The target is a bacterial DUF3303 family protein.

Target sequence: MTKYHMTWRTREGASAQQNHDDGKSLLAAFTKWQPPADQDWLQFLSSLDGQSGFAVIETDNPAGLLAEITKFVTWNEFEIVPVIDIGEGVALAAAGVEYRESL

Starting nanobody, numbered sequentially along the chain: QVQLQESGGGLVQAGGSLRLSCAASGSFNDKTRVDWDRQAPGKQRELVATINPFGLTMYADSVKGRFTISRDNAKNTVYLQMNSLKPEDTAVYYCNAQQRTASGEIDTYWGQGTQVTVSS

Structure prediction before any mutation:
């Protein structure tokens, strides 16, 4: 199972009224949404700017993440990257240092 | 497979309150959406309230401000608190649970319903 960090930011419309209307439709769509069985949404948090957030998702099916993202792209811009736990990341960084010092 | 059992229906005077329960055999997992629907005699079934896995709710306009859906995952139960009941709320109330498969299909499980009768 691979972990993914997903961030989103809500698109700004041309007016406050358009932002209000788009916000209502986004909330309605999200209320009817549930994650598929093969995705574990480990963290799912809003930013305090009221316009963005992030999730940490674990799955063996990254195409399924795109399938979910495409349901919301009219309201939100998304970025998604694979991630690993910090302990593993630090160990790999240290190995890279050792390689460079051996040259 | 999830089996659902509604309870809490009955006869109540207009202006009264009832609390419906929808208990699941097996767990409502953190990926389950639950709806309450109702069907009055001679009418089509209509959505009354929904609660998604993250606790966000939506209500039919006819019940907004009077009905509240909530969930208690520890008890595998979803509730519908119905306040300020009107004769127009008379119906059989059904809960249903919706879970998405890995392929993206929705499996829907229905309860058998509980009668709510609001007398004037």
């Amino acid at each position: 199972m691979t972990k993914y960090h997903m961030t989103w930011r809500t698109r700004e419309g041309a007016s406050a009224q358009q932002n209000h209307d788009d916000g209502k439709s986004l909330l309605a769509a999200f209320t009817k949404w549930q994650p598929p069985a093969d995705q574990d949404w480990l963290q799912f948090l809003s930013s305090l700017d009221g316009q963005s957030g992030f999730a940490v998702i674990e799955t063996d099916n990254p195409a399924g993440l795109l399938a979910e993202i495409t349901k919301f792209v009219t309201w939100n811009e998304f970025e998604i990257v694979p991630v690993i736990d910090i302990g593993e990341g630090v160990a790999l960084a240290a190995a890279g240092v050792e390689y460079r010092e051996s040259l | 497979q999830v089996q659902l059992q509604e309870s809490g229906g009955g006869l109540v005077q207009a202006g009264g309150s009832l609390r419906l329960s929808c208990a699941a055999s097996g767990s409502f997992n953190d990926k389950t959406r639950v709806d309450w629907d109702r069907q009055a005699p001679g009418k089509q079934r209509e959505l009354v309230a929904t609660i998604n896995p993250f606790g966000l709710t939506m209500y039919a306009d006819s019940v907004k401000g009077r009905f509240t859906i909530s969930r208690d995952n520890a008890k595998n139960t979803v509730y519908l608190q119905m306040n300020s009941l009107k004769p127009e709320d008379t119906a059989v109330y059904y809960c249903n649970a919706q879970q998405r498969t890995a392929s993206g299909e929705i499996d829907t499980y229905w309860g058998q319903g509980t009668q709510v009768t609001v007398s004037s």

The structures and changes in binding described here were all predicted by computer, and none was measured.

Round 1 made the edit R33K in the binder's CDR1, where arginine rested against the target's K32 and hydrogen-bonded to its backbone. The design ranked about level with the starting nanobody, which stayed the reference. Lysine only grazed target T31, K32 and Q34, while binder K31 gained a backbone hydrogen bond to Q34. Arginine's contacts appeared dispensable, or easily offset.

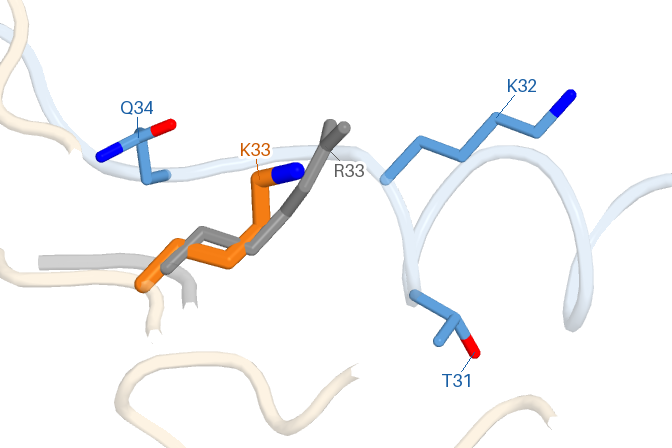
R33K beside target T31, K32 and Q34, with the old side chain in gray, the new one in orange and target residues in blue. Throughout, dashed lines are the polar contacts of just the one model drawn; the description keeps to bonds found in a majority of the models.

Round 2 tried P53V in CDR2, replacing a proline that sat against the target's Q34. By the model, this design was far less likely to bind, and it had no reliable pose. Proline restricts the backbone in a way valine cannot, so it may have been holding the loop in shape.

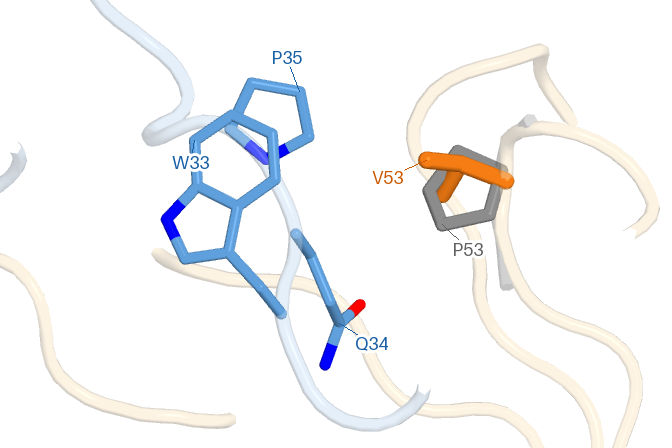
P53V with target W33, Q34 and P35.

Round 3 paired R33Y with N52R. Binder R33 had contacted target K32, while N52, in CDR2, lay against target T31 and hydrogen-bonded to the backbone of F30. The pair ranked far worse than the reference, and the model could not place the binder with confidence. Arginine may have been too long for asparagine's spot, but either edit could have been responsible.

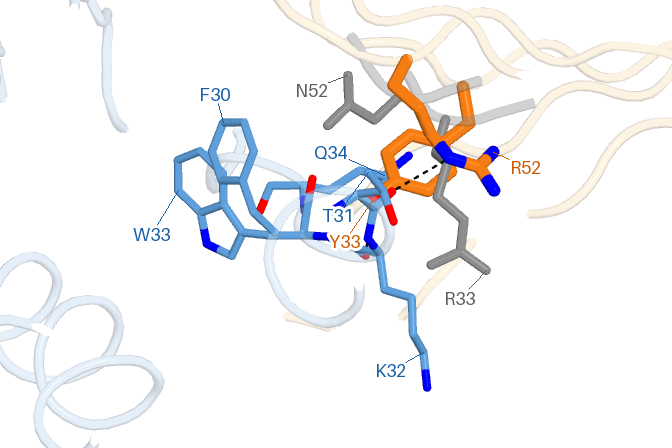
R33Y and N52R near target F30, T31, K32, W33 and Q34.

In round 4, F54M replaced the CDR2 phenylalanine nestled among the target's F30, W33, P35 and F44. The design ranked worse. Methionine still reached the three aromatic residues but lost P35. A flexible chain probably filled this hydrophobic patch less well than a broad, rigid ring.

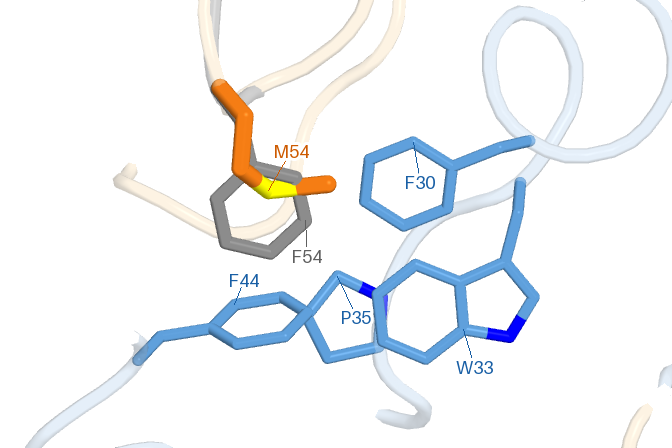
F54M among target F30, W33, P35 and F44.

Round 5 returned to the arginine beside target K32 with R33N. The ranking hardly moved, and the edit was not kept. Asparagine hydrogen-bonded to the backbone of target T31 and touched Q34, while in CDR3, R100 lost its backbone bond to target A37 and A102 lost contact with D38. Position 33 did not seem to need a positive charge.

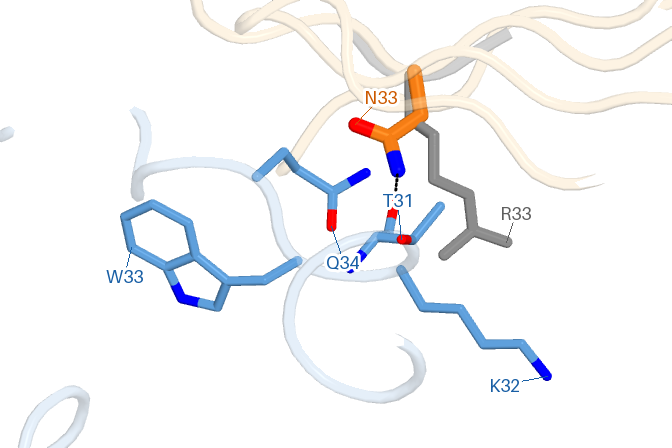
R33N with target T31, K32, W33 and Q34.

Round 6 tested N52G alone, removing the side chain that met target T31 and the backbone of F30. Binding became much less likely, by the model, and no dependable pose emerged. Glycine has no side chain to bond with and also loosens the backbone, and either effect could have unsettled CDR2.

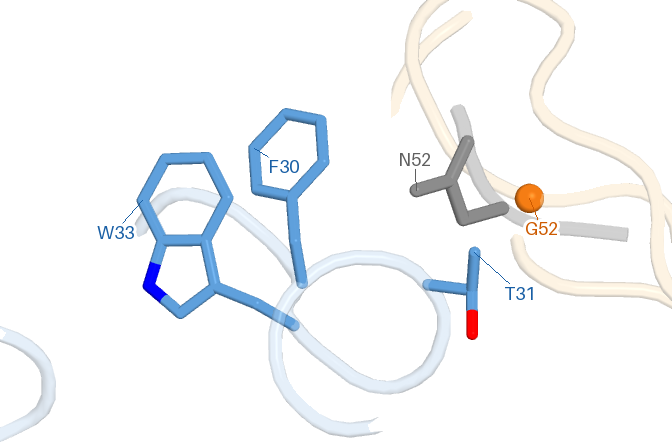
N52G near target F30, T31 and W33.

Round 7 combined R33H, at the position facing target K32, with R100I in CDR3. R100 had lain along target Q34 and P36, hydrogen-bonded to the backbones of Q34 and A37, and formed a salt bridge with E68, close to the positively charged K71. The design ranked far worse and lacked a trustworthy pose. Isoleucine cannot make those polar side-chain contacts, a plausible cost, though the histidine may also have contributed.

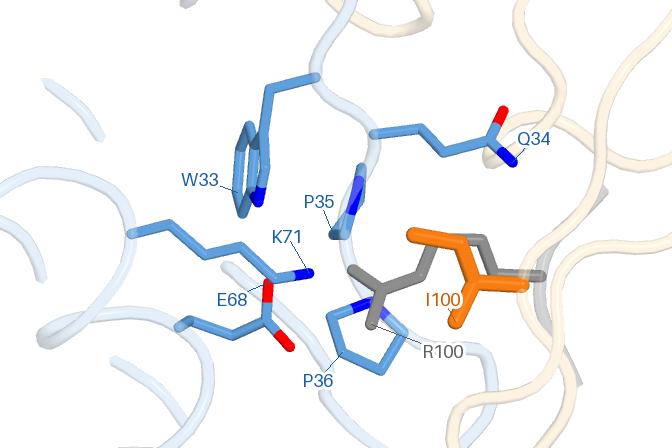
R100I with target Q34, P36, E68 and K71 among the nearby residues.

Round 8 put N52K at the site of the hydrogen bond to the target's F30 backbone. The model judged it far less likely to bind and gave no convincing pose. Lysine can donate hydrogen bonds, but it is long and charged. With glycine also faring badly, the site seemed to need asparagine's particular reach and geometry.

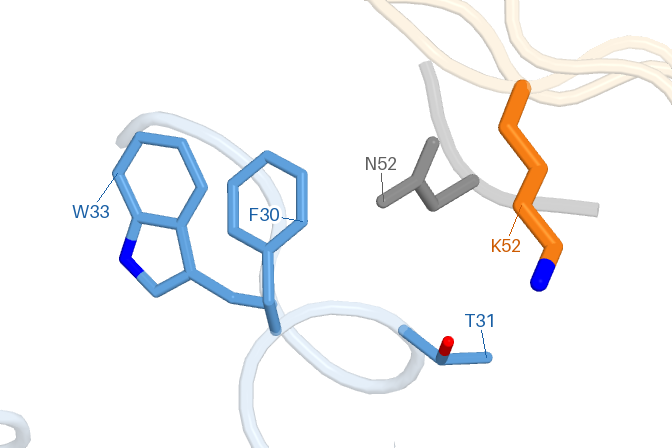
N52K near target F30, T31 and W33.

Round 9 introduced two lysines, L56K and R100K. The CDR2 leucine had leaned on target F30 and T31, and the arginine had bridged to E68. This combination ranked far below the reference, with its placement uncertain. A charge beside F30 could have been costly, as could losing arginine's hydrogen-bonding geometry, and the round could not separate the two.

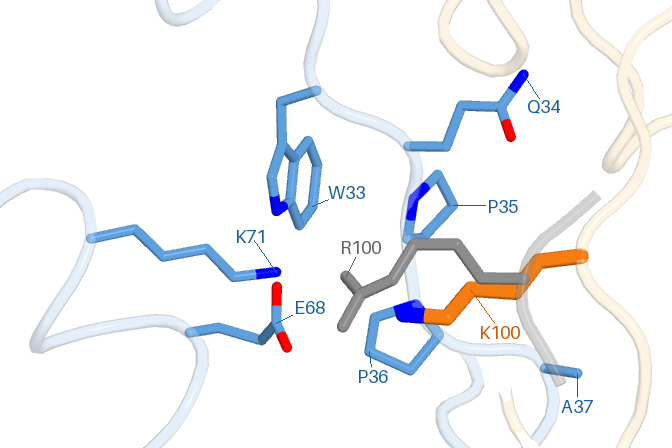
R100K with target Q34, P36, A37, E68 and K71 among the nearby residues.

Round 10 made the edit L56G, stripping away the side chain that covered target F30 and T31. The design ranked better and became the reference. Glycine only skimmed those two residues, but binder N52 now packed against F30. Leucine may have been crowding the site, so that removing it let the loop settle closer.

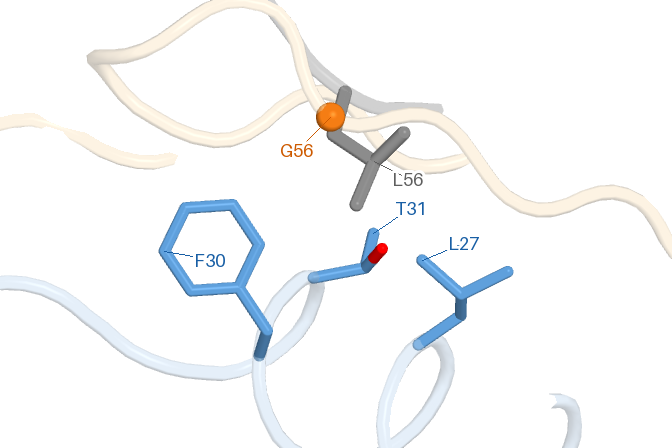
L56G beside target L27, F30 and T31.

Round 11 added F54L to this reference, in which the phenylalanine touched target W41 as well as F30, W33, P35 and F44. The result was much less likely to bind, by the model, and no pose could be trusted. Leucine, like methionine, is hydrophobic but has no ring, which suggested that aromatic shape mattered here.

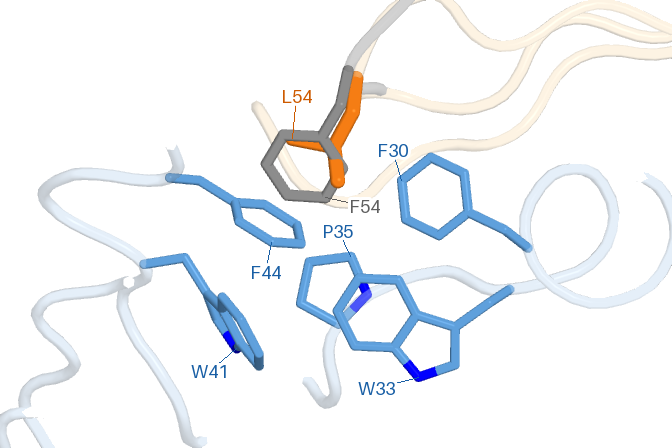
F54L among target F30, W33, P35, W41 and F44.

Round 12 brought together G56A and Q98N. The glycine had made only faint contact with target F30 and T31, and Q98, in CDR3, had a backbone hydrogen bond to target Q34. The pair ranked better, and both edits were carried forward.

Alanine packed against F30 and T31, and N98 kept the bond to Q34. Binder R33 gained packing and a hydrogen bond with Q34, while N52 gave up its packing on F30. A methyl group may have restored contact without leucine's bulk, but neither edit was tested alone.

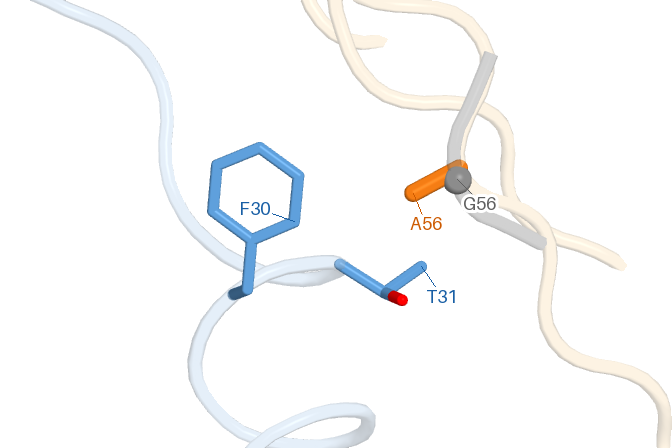
G56A beside target F30 and T31.

Round 13 tried R100Q, changing the arginine that ran along target Q34, P36 and A37 and sat near both E68 and K71. By the model, the design was more likely to bind, and it became the reference.

Glutamine kept the hydrogen bonds to the Q34 and A37 backbones and the packing on P36, and it hydrogen-bonded to both E68 and K71. The salt bridge was gone, as was binder N98's bond to Q34. A neutral amide can donate to an acid and accept from a lysine, so it probably suited this mixed pair better than a positive charge that K71 repelled.

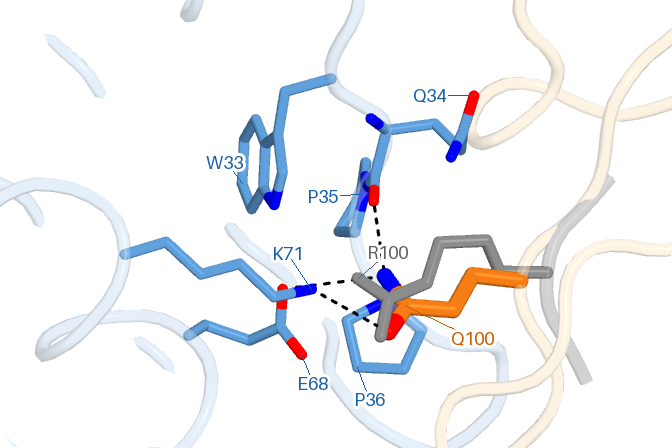
R100Q with target W33, Q34, P35, P36, E68 and K71.

Round 14 installed two aromatic residues, R33Y and P53F. The arginine had been packing and hydrogen-bonding with target K32 and Q34, and the proline rested on Q34. The design ranked far worse. Tyrosine still touched K32 and made a backbone hydrogen bond with Q34, but phenylalanine hardly reached Q34. Binder K31 lost its bond to target A37 and its packing on D40, and F54 lost W41. Losing proline may have distorted the loop, consistent with P53V, although tyrosine's share was unknown.

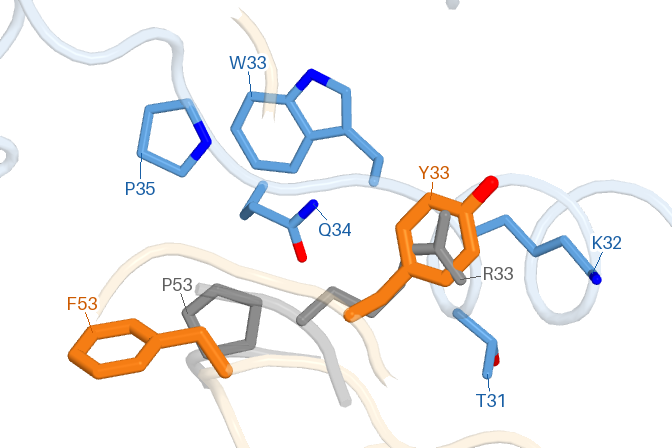
R33Y and P53F near target T31, K32, W33, Q34 and P35.

Round 15 made two CDR1 edits, R33L and D35E. Binder R33 had engaged target K32 and Q34, whereas D35 had no lasting target contact. The design was about as likely to bind as the reference, by the model, and was set aside. Leucine packed against target K32, W33 and Q34, and the longer glutamate formed a salt bridge with K32. Binder N98 and Q100 gained contacts with Q34, while M58 lost target A28. These gains may simply have offset the loss of arginine's hydrogen bonds.

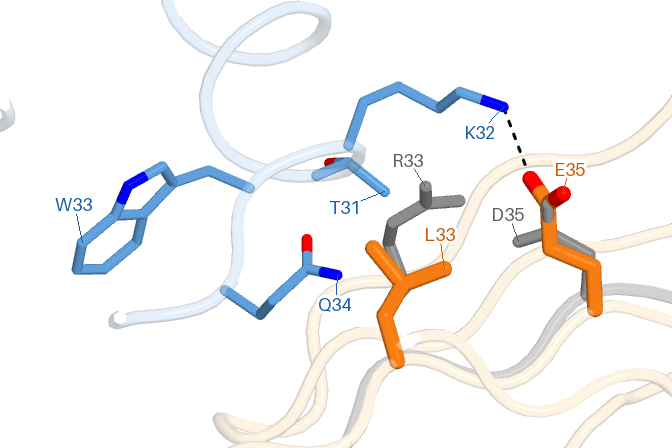
R33L and D35E with target T31, K32, W33 and Q34.

In round 16, I106L changed a CDR3 residue that just brushed the target's Q34. It ranked neither better nor worse and was not adopted. Leucine's contact was equally faint, as might be expected of a similar side chain at the rim of the interface.

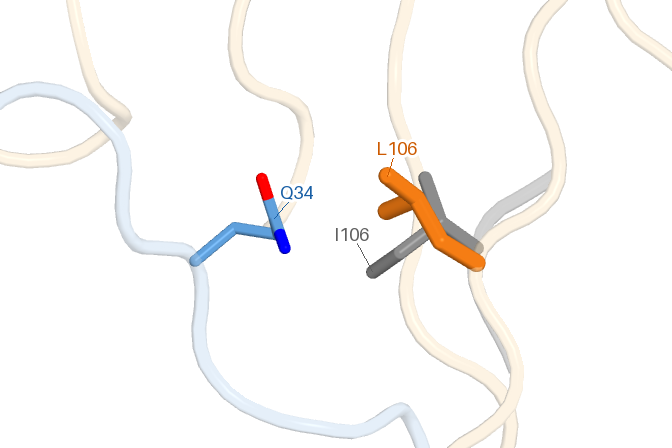
I106L near target Q34.

Round 17 tested T57V in CDR2, where threonine lightly touched the target's T31. The ranking was essentially unchanged, and the reference stood. Valine kept the same glancing contact, suggesting that the hydroxyl contributed little.

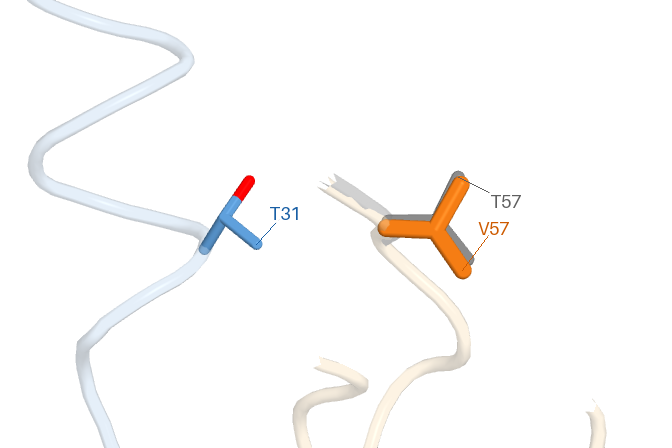
T57V near target T31.

The best design overall came from round 13 and carried L56A, Q98N and R100Q. It ranked far better than the starting nanobody, and its interface was predicted with confidence.

Final sequence: QVQLQESGGGLVQAGGSLRLSCAASGSFNDKTRVDWDRQAPGKQRELVATINPFGATMYADSVKGRFTISRDNAKNTVYLQMNSLKPEDTAVYYCNANQQTASGEIDTYWGQGTQVTVSS

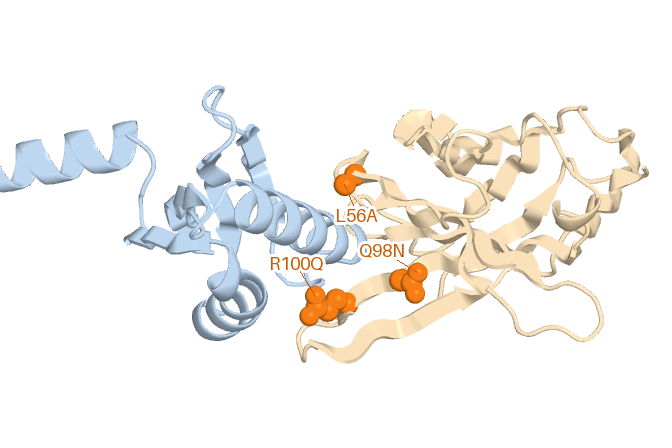
The final complex, with the target in pale blue, the binder in pale orange and side chains that differ from the start as orange spheres.

Against this target, the predictions favor a binder anchored by CDR2. Position 54 wants an aromatic ring, here phenylalanine, against the target's F30, W33, P35, W41 and F44. Binder N52 should remain to bond with the target's F30 backbone, and P53 should remain too, probably to shape the loop. Position 56 does best with a small residue, alanine or glycine, over target F30 and T31. In CDR3, position 100 favors a neutral amide that can engage both E68 and K71 on the target.

Binder K31 forms a salt bridge with target D40 and bonds to the A37 and Q39 backbones, and T50, M58 and A102 add packing, but none of these was varied. Positions 57 and 106 tolerated conservative swaps, and position 33 accepted lysine, asparagine and, alongside D35E, leucine.

The predictions argue against replacing N52 or P53, removing the ring at 54, or putting bulk at 56. Rings at 33, lysine at 56, and isoleucine or lysine at 100 also deserve caution, though each fared badly only in combination with another edit.